What a binder needs on one face of Hfq

The surface in question is a patch of strand and loop on the RNA-binding protein Hfq from Bacillus, rich in tyrosine and leucine, with a helix alongside that carries acidic and polar residues. The binder covering it is an antibody Fv, a heavy-chain and a light-chain variable domain. The structures and the rankings here all come from computation; nothing has been measured, so whether any of these designs binds is unknown.

Target sequence: MEETKLKVLQKERNRNRNRNRNTVSLQEKLLQEAMQEKKNVTLILLKGFHIKGTIQGYDLYSILIEAEGKQQLVYKHAISTIRF

Starting design: VH: QVQLVQSGAEVKKPGASVKVSCKASGYTFKNYHMSWVRQAPGQGIEWMGWILPLVDHTNYAQKVQGRVTMTTDRSTSTAYMDLRSLRSDDTAVYYCARGLRMVFPDGGEGHGFDVWGQGTTVTVSS VL: DVVMTQSPLSLPVTLGQPASISCRSSQSLLHEQYGNLLNWFQQRPGQSPRRLIYKVSNRASGVPDRFSGSGSGTDFTLKISRVEAEDVGFYYCMQELQLPLTFGGGTKVEIK

Modelled complex:
């Protein structure tokens, strides 16, 4: 009985992890919404620089932002905060 | 049909440079990173770096930093890898491979290395 | 850099029998958004590599269902349920979690 319950609980936990791997994270949802709605966002970099602009695209590593008519690629690991 | 076609084999002497081309067709060239890797004879695969043609942004592996330049010509959908100051241990088959796709408002996703070029053998010998 | 270690280095198999290849990473490959970012490639003799599996267990287009991947964190496995003659060659894992992208050292599959 207890072994069977533990096995079921572990199975549910594994299913939840698989669902989480396949679901859009909060970060990706916010990036997608900002991009779709053409929001003016602020990227606050670890070194303190602010980039205000619109998100044009993103991938696993980076955000493509347009600021003052110019596009630039900003690596996510250089960003401390995204202000939507 | 997505295709990557590379330039032909090269024989070089130590200290020379080599520039390998990779012509892409069948997809939106600028939206995908283009990776370059190499495989020395009887060895595994080593990533050299990549370029995103949309903005000409590069990231190079530390081992080749300072000796490599990756560029693209968007008008011909062609990527280039220029390796300078060649040494005998640069002898390898060099591959281009289509990398990670950037996500845009119109959708589309792609995981990297789904399409590879046929390879370009570079031999560095005295 | 993330170090990728494959075992075995050489895998002689009998036609029609299963084969299993192990890949270990020096750190977890789990991304909080995308899951484990581990891919598998096949390189037949004299050919370019081709992608077999992406994100641990997703078969690339055109890859037979006898190939399957599993694992999480730092431990991953590629299985061939029934080895065929065309499966001879080298198999590589690759991590896509962080730059530089790194490959395992390879596993040579050959028929006994």
């Amino acid at each position: 009985m207890e072994e069977t319950k533990l096995k079921v609980l572990q199975k549910e936990r594994n299913r939840n992890r698989n669902r989480n791997r396949n679901t859009v994270s909060l970060q990706e949802k916010l990036l997608q919404e900002a991009m779709q709605e053409k929001k003016n966002v602020t990227l606050i970099l670890l070194k303190g620089f602010h980039i205000k602009g619109t998100i044009q695209g993103y991938d696993l590593y980076s955000i493509l932002i347009e600021a003052e008519g110019k596009q630039q690629l900003v690596y996510k690991h250089a960003i401390s905060t995204i202000r939507f | 049909q997505v295709q990557l076609v590379q330039s032909g084999a090269e024989v070089k002497k130590p200290g020379a440079s080599v520039k390998v081309s990779c012509k892409a067709s069948g997809y939106t060239f600028k939206n995908y990173h283009m990776s370059w890797v190499r495989q020395a004879p009887g060895q595994g695969i080593e990533w050299m770096g990549w370029i995103l043609p949309l903005v000409d942004h590069t990231n190079y592996a530390q081992k080749v930093q300072g000796r490599v330049t990756m560029t693209t010509d968007r008008s011909t959908s062609t990527a280039y890898m220029d390796l300078r100051s060649l040494r005998s241990d640069d002898t390898a088959v060099y591959y281009c491979a289509r990398g990670l796709r950037m996500v845009f408002p119109d959708g589309g996703e792609g995981h990297g290395f789904d399409v590879w070029g046929q390879g370009t053998t570079v031999t560095v010998s005295s | 850099d993330v170090v990728m270690t494959q075992s075995p280095l050489s895998l002689p198999v009998t036609l029609g029998q299963p084969a299993s290849i192990s890949c270990r990473s020096s750190q977890s490959l789990l991304h909080e958004q995308y899951g484990n970012l581990l891919n598998w490639f096949q390189q037949r003799p004299g050919q370019s590599p081709r992608r077999l599996i992406y994100k641990v267990s997703n078969r690339a287009s055109g890859v037979p269902d006898r190939f399957s991947g599993s694992g999480s964190g730092t431990d991953f496995t590629l299985k061939i349920s029934r080895v065929e003659a065309e499966d001879v060659g080298f198999y590589y894992c690759m991590q896509e979690l962080q730059l530089p992208l790194t490959f395992g050292g390879g596993t040579k599959v050959e028929i006994k």

Residues are numbered sequentially along each chain, not by an antibody scheme. In the starting model, heavy-chain CDR-H3 does much of the work: L100 packs against target D59, L60 and Y61, M102 reaches G57, Y58, L64 and L73, V103 pairs backbone to backbone with Y58, and P105 sits on M35. Heavy-chain CDR-H2 faces Y61, L73 and Y75. The light chain adds H31, Y34 and L37 around L60, and L99 against Y61 and Y75. Each candidate below changes the working design, meaning the best predicted so far.

1. What happens when a smaller, non-aromatic side chain replaces the phenylalanine in heavy-chain CDR-H3, F104L? The candidate is a better predicted binder and becomes the working design. Yet F104 made only slight contact with target M35, Q56, G57 and L64, and L104 touches M35, Q36, Q56 and G57 just as lightly. Nearby, heavy-chain V55 gains packing on L64 while L52 loses L73. These small exchanges do not clearly explain the gain.

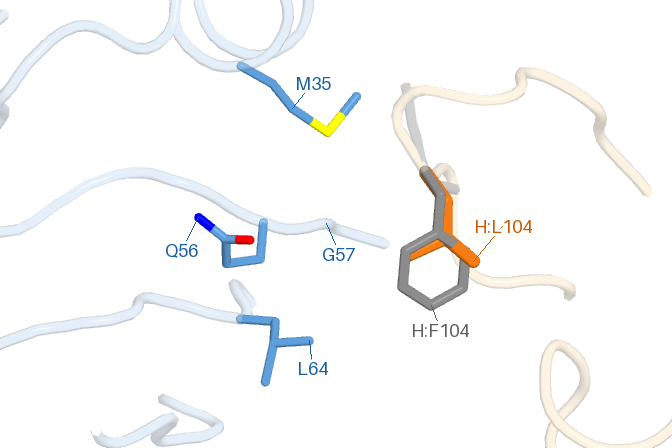
Close-up of heavy-chain F104L with target M35, Q56, G57 and L64; the old side chain is gray, the new one orange and the target residues blue. Here and below, any dashes link polar atoms that lie close in one sampled model; a bond that most other predictions lack is treated as absent in the text.

2. Can light-chain CDR-L1 use two large aromatics, H31W and E32F? This candidate is a poorer predicted binder, so the working design stays. W31 packs on target L60, as H31 did, and position 32 has no steady contact before or after. Across the interface, heavy-chain H57 loses its hydrogen bond to Y75. A likely reading is that the pair adds greasy bulk without adding contact, though the two mutations are not separated.

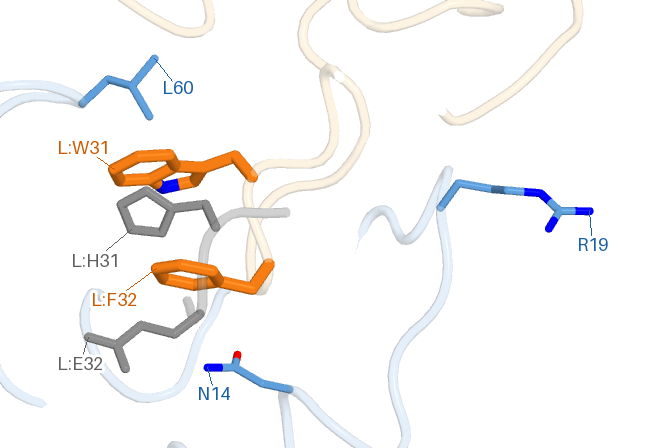
Close-up of light-chain H31W and E32F with target N14, R19 and L60.

3. How does heavy-chain CDR-H3 respond to a trimmed side chain beside an enlarged one, V103A with L104W? Much poorer as a predicted binder, the candidate is set aside. A103 keeps both the backbone pairing and the packing on target Y58, and W104 packs on Q56, where L104 had only brushed the surface. Heavy-chain L52 gains L73 while V55 loses L64. The contacts do not account for so large a drop.

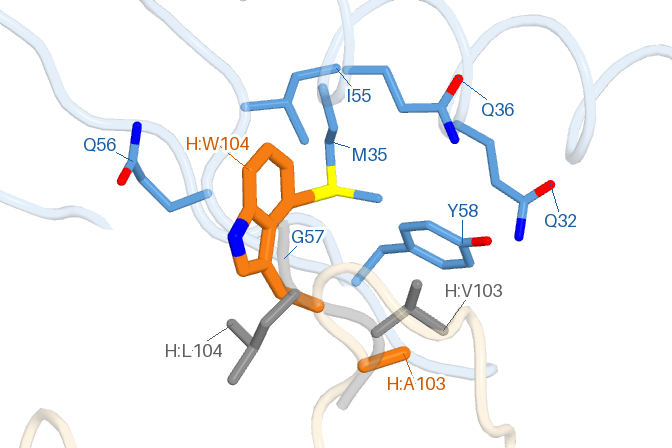
Close-up of heavy-chain V103A and L104W with target Q32, M35, Q36, I55, Q56, G57 and Y58.

4. Does it matter if light-chain CDR-L1 swaps a greasy residue for a polar one, L30T? Hardly: the candidate is about as good a predicted binder as the working design, which is kept. L30 only grazed target N16, and T30 has no steady contact. With so little contact at stake, a neutral result is unsurprising.

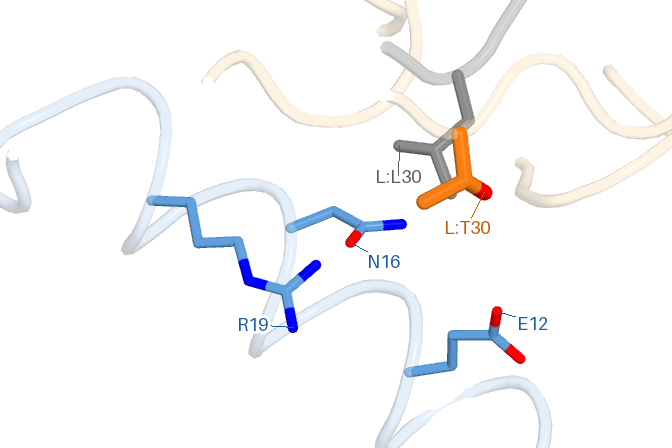
Close-up of light-chain L30T with target E12, N16 and R19.

5. What if L104W comes with H111P, further along heavy-chain CDR-H3? The result is a poorer predicted binder, and the working design is unchanged. W104 itself packs well, on target Q56, G57 and L64, while position 111 has no steady contact either way. But the whole pose shifts: heavy-chain M102 gives up G57 and L64 for D59, and L52 picks up L73. Perhaps the large ring takes room that M102 had used, though H111P could also contribute.

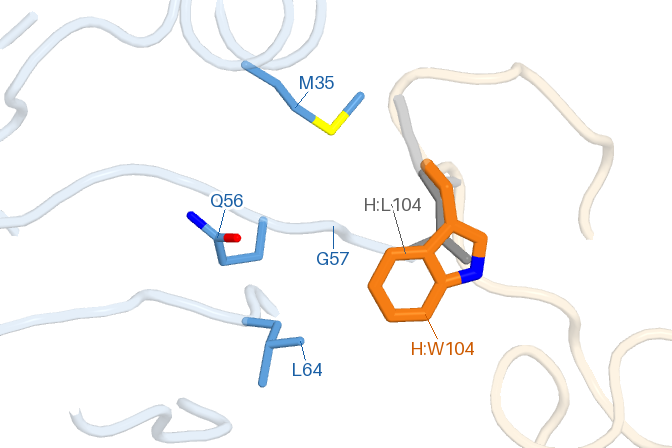
Close-up of heavy-chain L104W with target M35, Q56, G57 and L64.

6. And V103A paired with G110S, both in heavy-chain CDR-H3? Here the candidate is a better predicted binder and becomes the working design. A103 again keeps its backbone pairing and packing with target Y58, and position 110 touches nothing steadily before or after. The visible change is at their neighbor, heavy-chain E109, whose side chain now hydrogen-bonds to the backbone of L60 and packs on D59. That bond may outweigh the cost of two acids lying close together. Neither mutation can be credited alone.

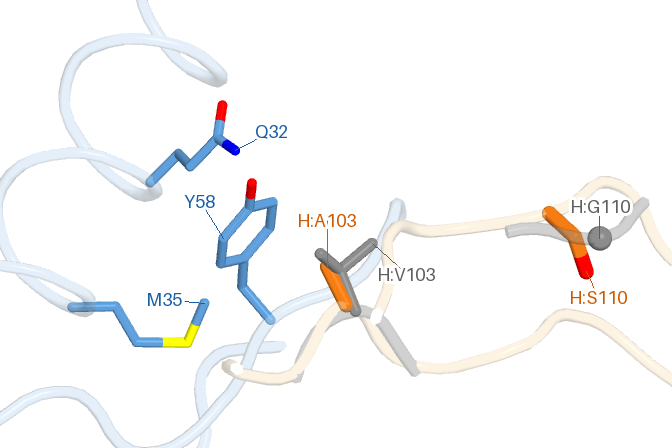
Close-up of heavy-chain V103A and G110S with target Q32, M35 and Y58.

7. What do four mutations do together: heavy-chain L54H in CDR-H2, L104W and H111P in CDR-H3, and light-chain E96S in CDR-L3? They give a better predicted binder, and all four are carried forward. L54 had barely met target L64; H54 hydrogen-bonds to Q71. W104 packs on Q56, G57 and L64, heavy-chain M102 reaches D59, and light-chain Y34 bonds to the backbone of L60. S96 keeps the backbone hydrogen bond that E96 made to Y61. There are losses too: H111's bond to N22, and light-chain bonds from N36 and N58 to N20. The new polar contact at Q71 plausibly helps, but the gain belongs to the set. L104W and H111P did less well in the earlier background, so context evidently matters.

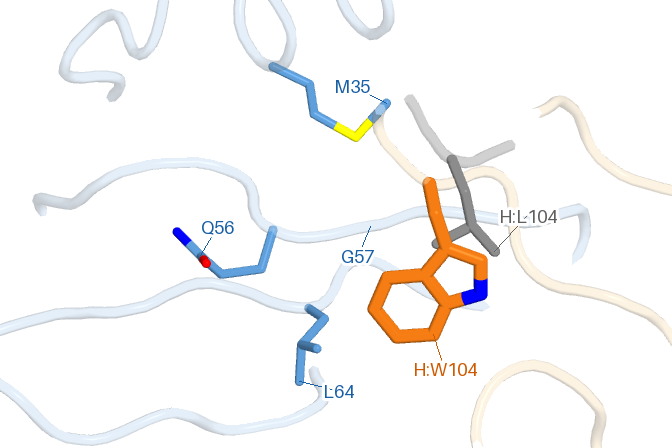
Close-up of heavy-chain L104W with target M35, Q56, G57 and L64.

8. Would more charge help, with heavy-chain P105E in CDR-H3, light-chain E32D and L37E in CDR-L1, and light-chain S96Y in CDR-L3? No, this is a poorer predicted binder, and the working design stands. E105 gains a salt bridge with target K38 and keeps the backbone bond to Q36, but loses P105's packing on M35. E37 still lies against L60, Y96 keeps the backbone bond to Y61, and position 32 remains without steady contact. Light-chain Y34 adds E28, while heavy-chain V55 loses L64. One probable cost is placing a charged side chain against greasy L60.

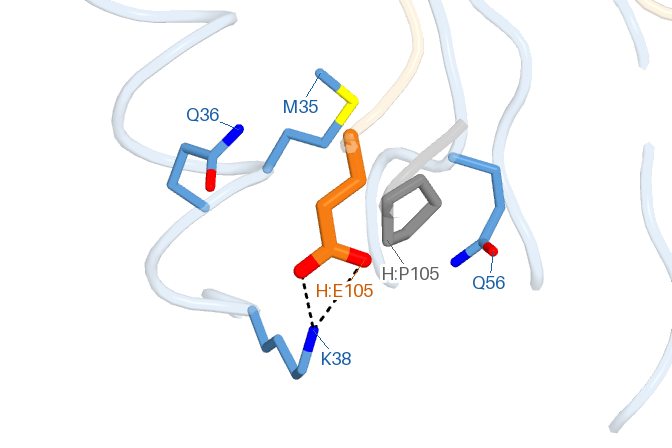
Close-up of heavy-chain P105E with target M35, Q36, K38 and Q56.

9. How far can the contacts around Y61 and Y75 be altered at once, with heavy-chain H57Y in CDR-H2 and L100G in CDR-H3, and light-chain Y34D in CDR-L1 and L99V in CDR-L3? Not this far: the candidate is a much poorer predicted binder and is dropped. Y57 keeps target L73 but loses Y75. G100 and V99 have no steady contact, where leucines had packed on Y61 and, for L100, D59. D34 gives up L60 and sits near E28, a like charge. Heavy-chain W50 gains a bond to Y75 as N59 loses one. The combined loss of side-chain contact probably dominates, but no single mutation can be blamed.

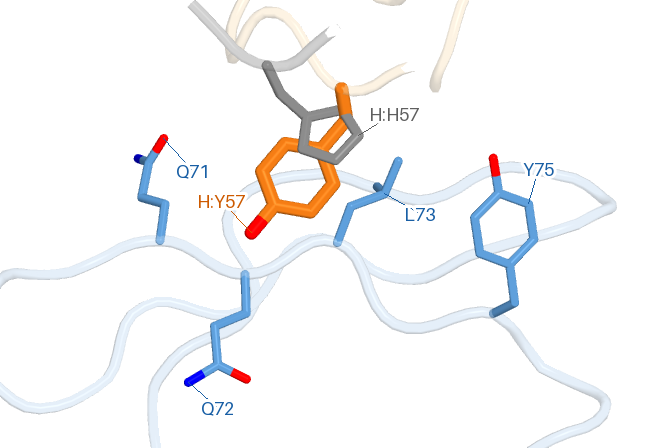
Close-up of heavy-chain H57Y with target Q71, Q72, L73 and Y75.

10. Can a smaller aromatic serve in heavy-chain CDR-H3, W104Y, alongside light-chain L101F in CDR-L3? Together they make a poorer predicted binder, so neither is kept. Y104 packs only on target G57, where W104 also covered Q56 and L64. F101 gains packing on Y61, but light-chain L99 loses it, and Y34 loses its bond to the backbone of L60. Heavy-chain H54 now packs on L64. The smaller ring's reduced coverage is a likely part of the cost.

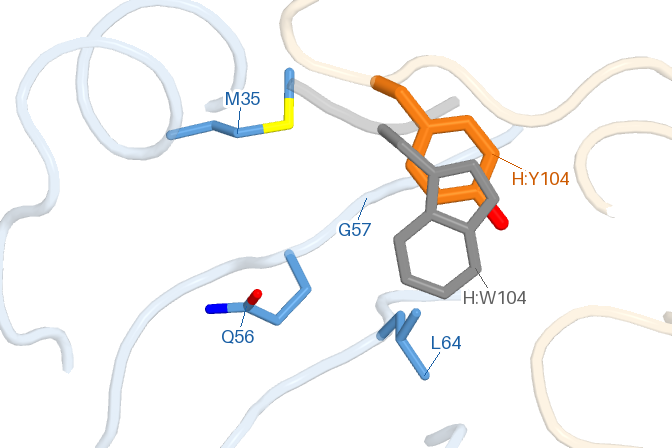
Close-up of heavy-chain W104Y with target M35, Q56, G57 and L64.

11. Does heavy-chain CDR-H3 need its leucine at position 100, or will L100S do? As a predicted binder the candidate is on a par with the working design, which remains in place. L100 packed on target D59 and Y61; S100 only skims them, and light-chain H31 loses L60. Serine is small and polar, so it may be tolerated beside D59 even with less packing.

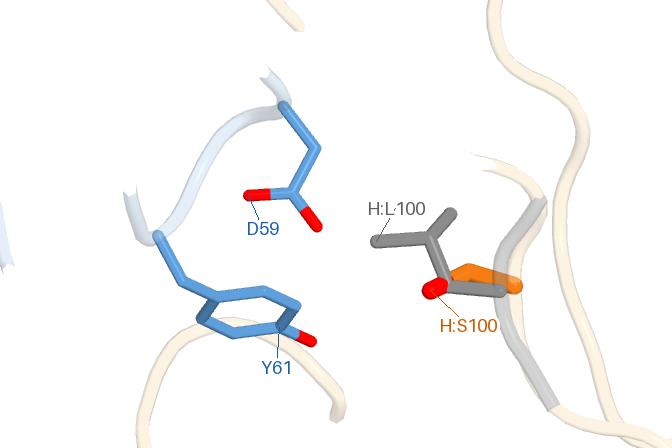
Close-up of heavy-chain L100S with target D59 and Y61, the old binder laid onto the new pose.

12. What follows from heavy-chain A103L and E109N in CDR-H3 with light-chain L37Y in CDR-L1 and S96P in CDR-L3? A much poorer predicted binder, and the working design holds. The pose shifts. L103 loses the backbone pairing with target Y58, and N109 loses both D59 and the backbone of L60. W104 swings from Q56, G57 and L64 to E28, while heavy-chain L100 gains L60. Y37 still packs on L60, and P96 keeps the backbone bond to Y61. Extra bulk at 103 may have disturbed the loop, but the four mutations are not separated.

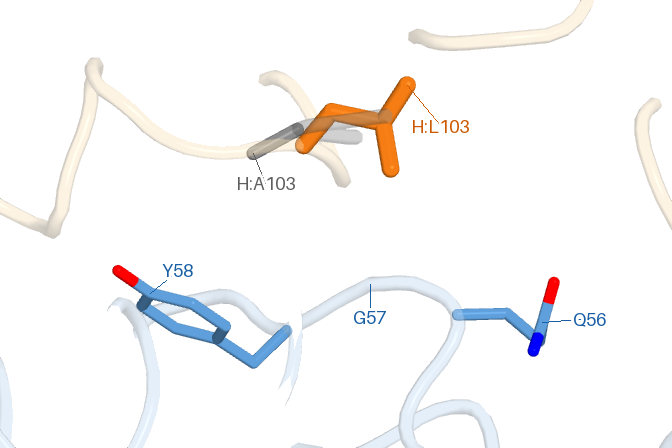
Close-up of heavy-chain A103L with target Q56, G57 and Y58.

13. What does P105D, alone in heavy-chain CDR-H3, do? It yields a much poorer predicted binder, and the proline stays. P105 packed on target M35 and made a backbone hydrogen bond to Q36; D105 merely grazes M35, and the bond is gone. A charged side chain is presumably a poor partner for greasy methionine. With one mutation, the effect belongs to this position.

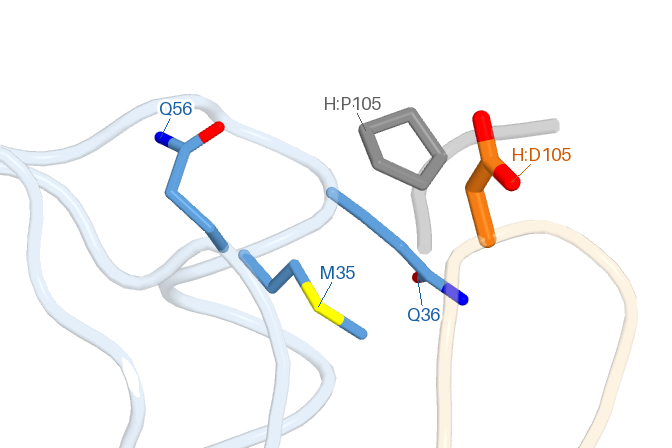
Close-up of heavy-chain P105D with target M35, Q36 and Q56.

14. Is the shape of the greasy side chain critical in light-chain CDR-L3, L99I? Apparently not, since the candidate is an equally good predicted binder, and the working design is retained. L99 packed on target Y61; I99 packs on Y61 and Y75. The two side chains are alike in size and greasiness, which fits a neutral result.

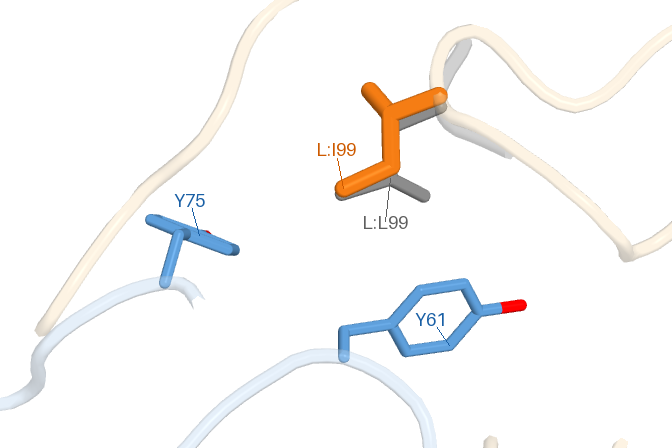
Close-up of light-chain L99I with target Y61 and Y75.

15. What if L100S and L99I are joined by two heavy-chain CDR-H2 mutations, W50H and N59Q? The four together make a poorer predicted binder, and the working design is untouched. H50 has no steady contact, where W50 packed on target Y61. Q59 keeps the hydrogen bond to Y75 and adds packing there. S100 and I99 touch their neighbors only lightly. Since L100S and L99I were each neutral alone, suspicion falls on losing the large aromatic at 50, though N59Q or the combination could be responsible.

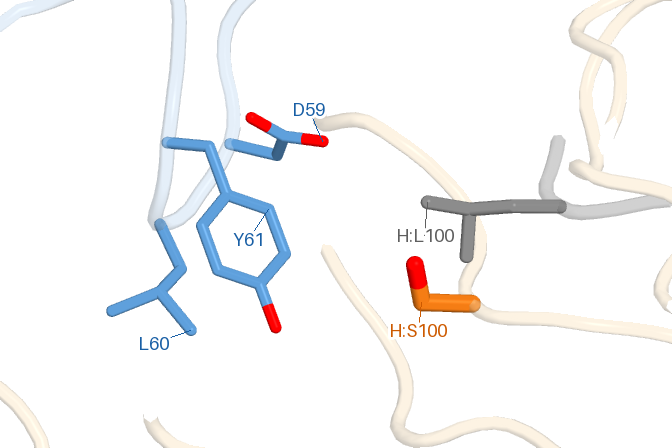
Close-up of heavy-chain L100S with target D59, L60 and Y61.

16. Do modest swaps add up, with heavy-chain L100I and A103M in CDR-H3 and light-chain Q33E and L37V in CDR-L1? They add up to a poorer predicted binder, and the working design is kept. I100 still packs on target D59 and Y61, M103 keeps its pairing and packing with Y58, and V37 stays on L60. E33 even gains a hydrogen bond to S25 and packing on Q27. The contacts leave the decline unexplained; a new negative charge in the neighborhood of E28 is one possible cost.

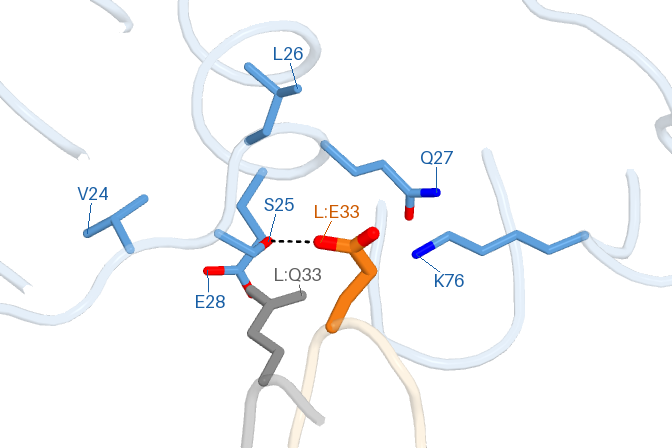
Close-up of light-chain Q33E with target V24, S25, L26, Q27, E28 and K76.

The best design overall is therefore the one from the seventh candidate, a far better predicted binder than the start. It carries heavy-chain L54H, V103A, F104W, G110S and H111P, and light-chain E96S.

Final design: VH: QVQLVQSGAEVKKPGASVKVSCKASGYTFKNYHMSWVRQAPGQGIEWMGWILPHVDHTNYAQKVQGRVTMTTDRSTSTAYMDLRSLRSDDTAVYYCARGLRMAWPDGGESPGFDVWGQGTTVTVSS VL: DVVMTQSPLSLPVTLGQPASISCRSSQSLLHEQYGNLLNWFQQRPGQSPRRLIYKVSNRASGVPDRFSGSGSGTDFTLKISRVEAEDVGFYYCMQSLQLPLTFGGGTKVEIK

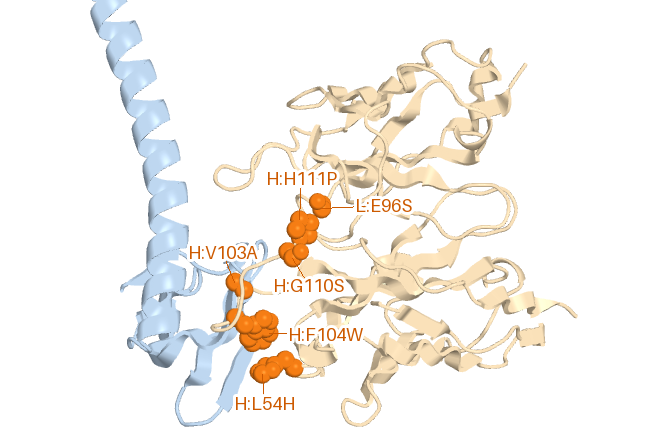
The whole final complex, with the target pale blue, the binder pale orange and the side chains that differ from the start shown as orange spheres.

What does this target want from a binder? The predictions favor a heavy-chain CDR-H3 that lies along Y58 and covers its surroundings. Position 105 gives the clearest lesson: keep proline on M35, because aspartate alone is costly, and glutamate also fell short within a group. At 103, small alanine sits in the best design, while leucine and methionine appear only in poorer groups. At 104, tryptophan covers Q56, G57 and L64, but its value depends on the surrounding mutations. E109 is worth keeping for its bond to the backbone of L60.

In heavy-chain CDR-H2, the model favors a large aromatic at 50 for Y61, a polar side chain at 54 for Q71, and N59 for its bond to Y75. On the light chain, it favors Y34 and a greasy residue at 37 around L60, with leucine or isoleucine at 99 for Y61. There is freedom at light-chain 30, and at heavy-chain 100, where serine does as well as leucine. What to avoid is acid near E28 or against greasy L60 and M35, and bulk that wins no contact. Except at 105, these cautions rest largely on grouped mutations, so they are best tested one at a time.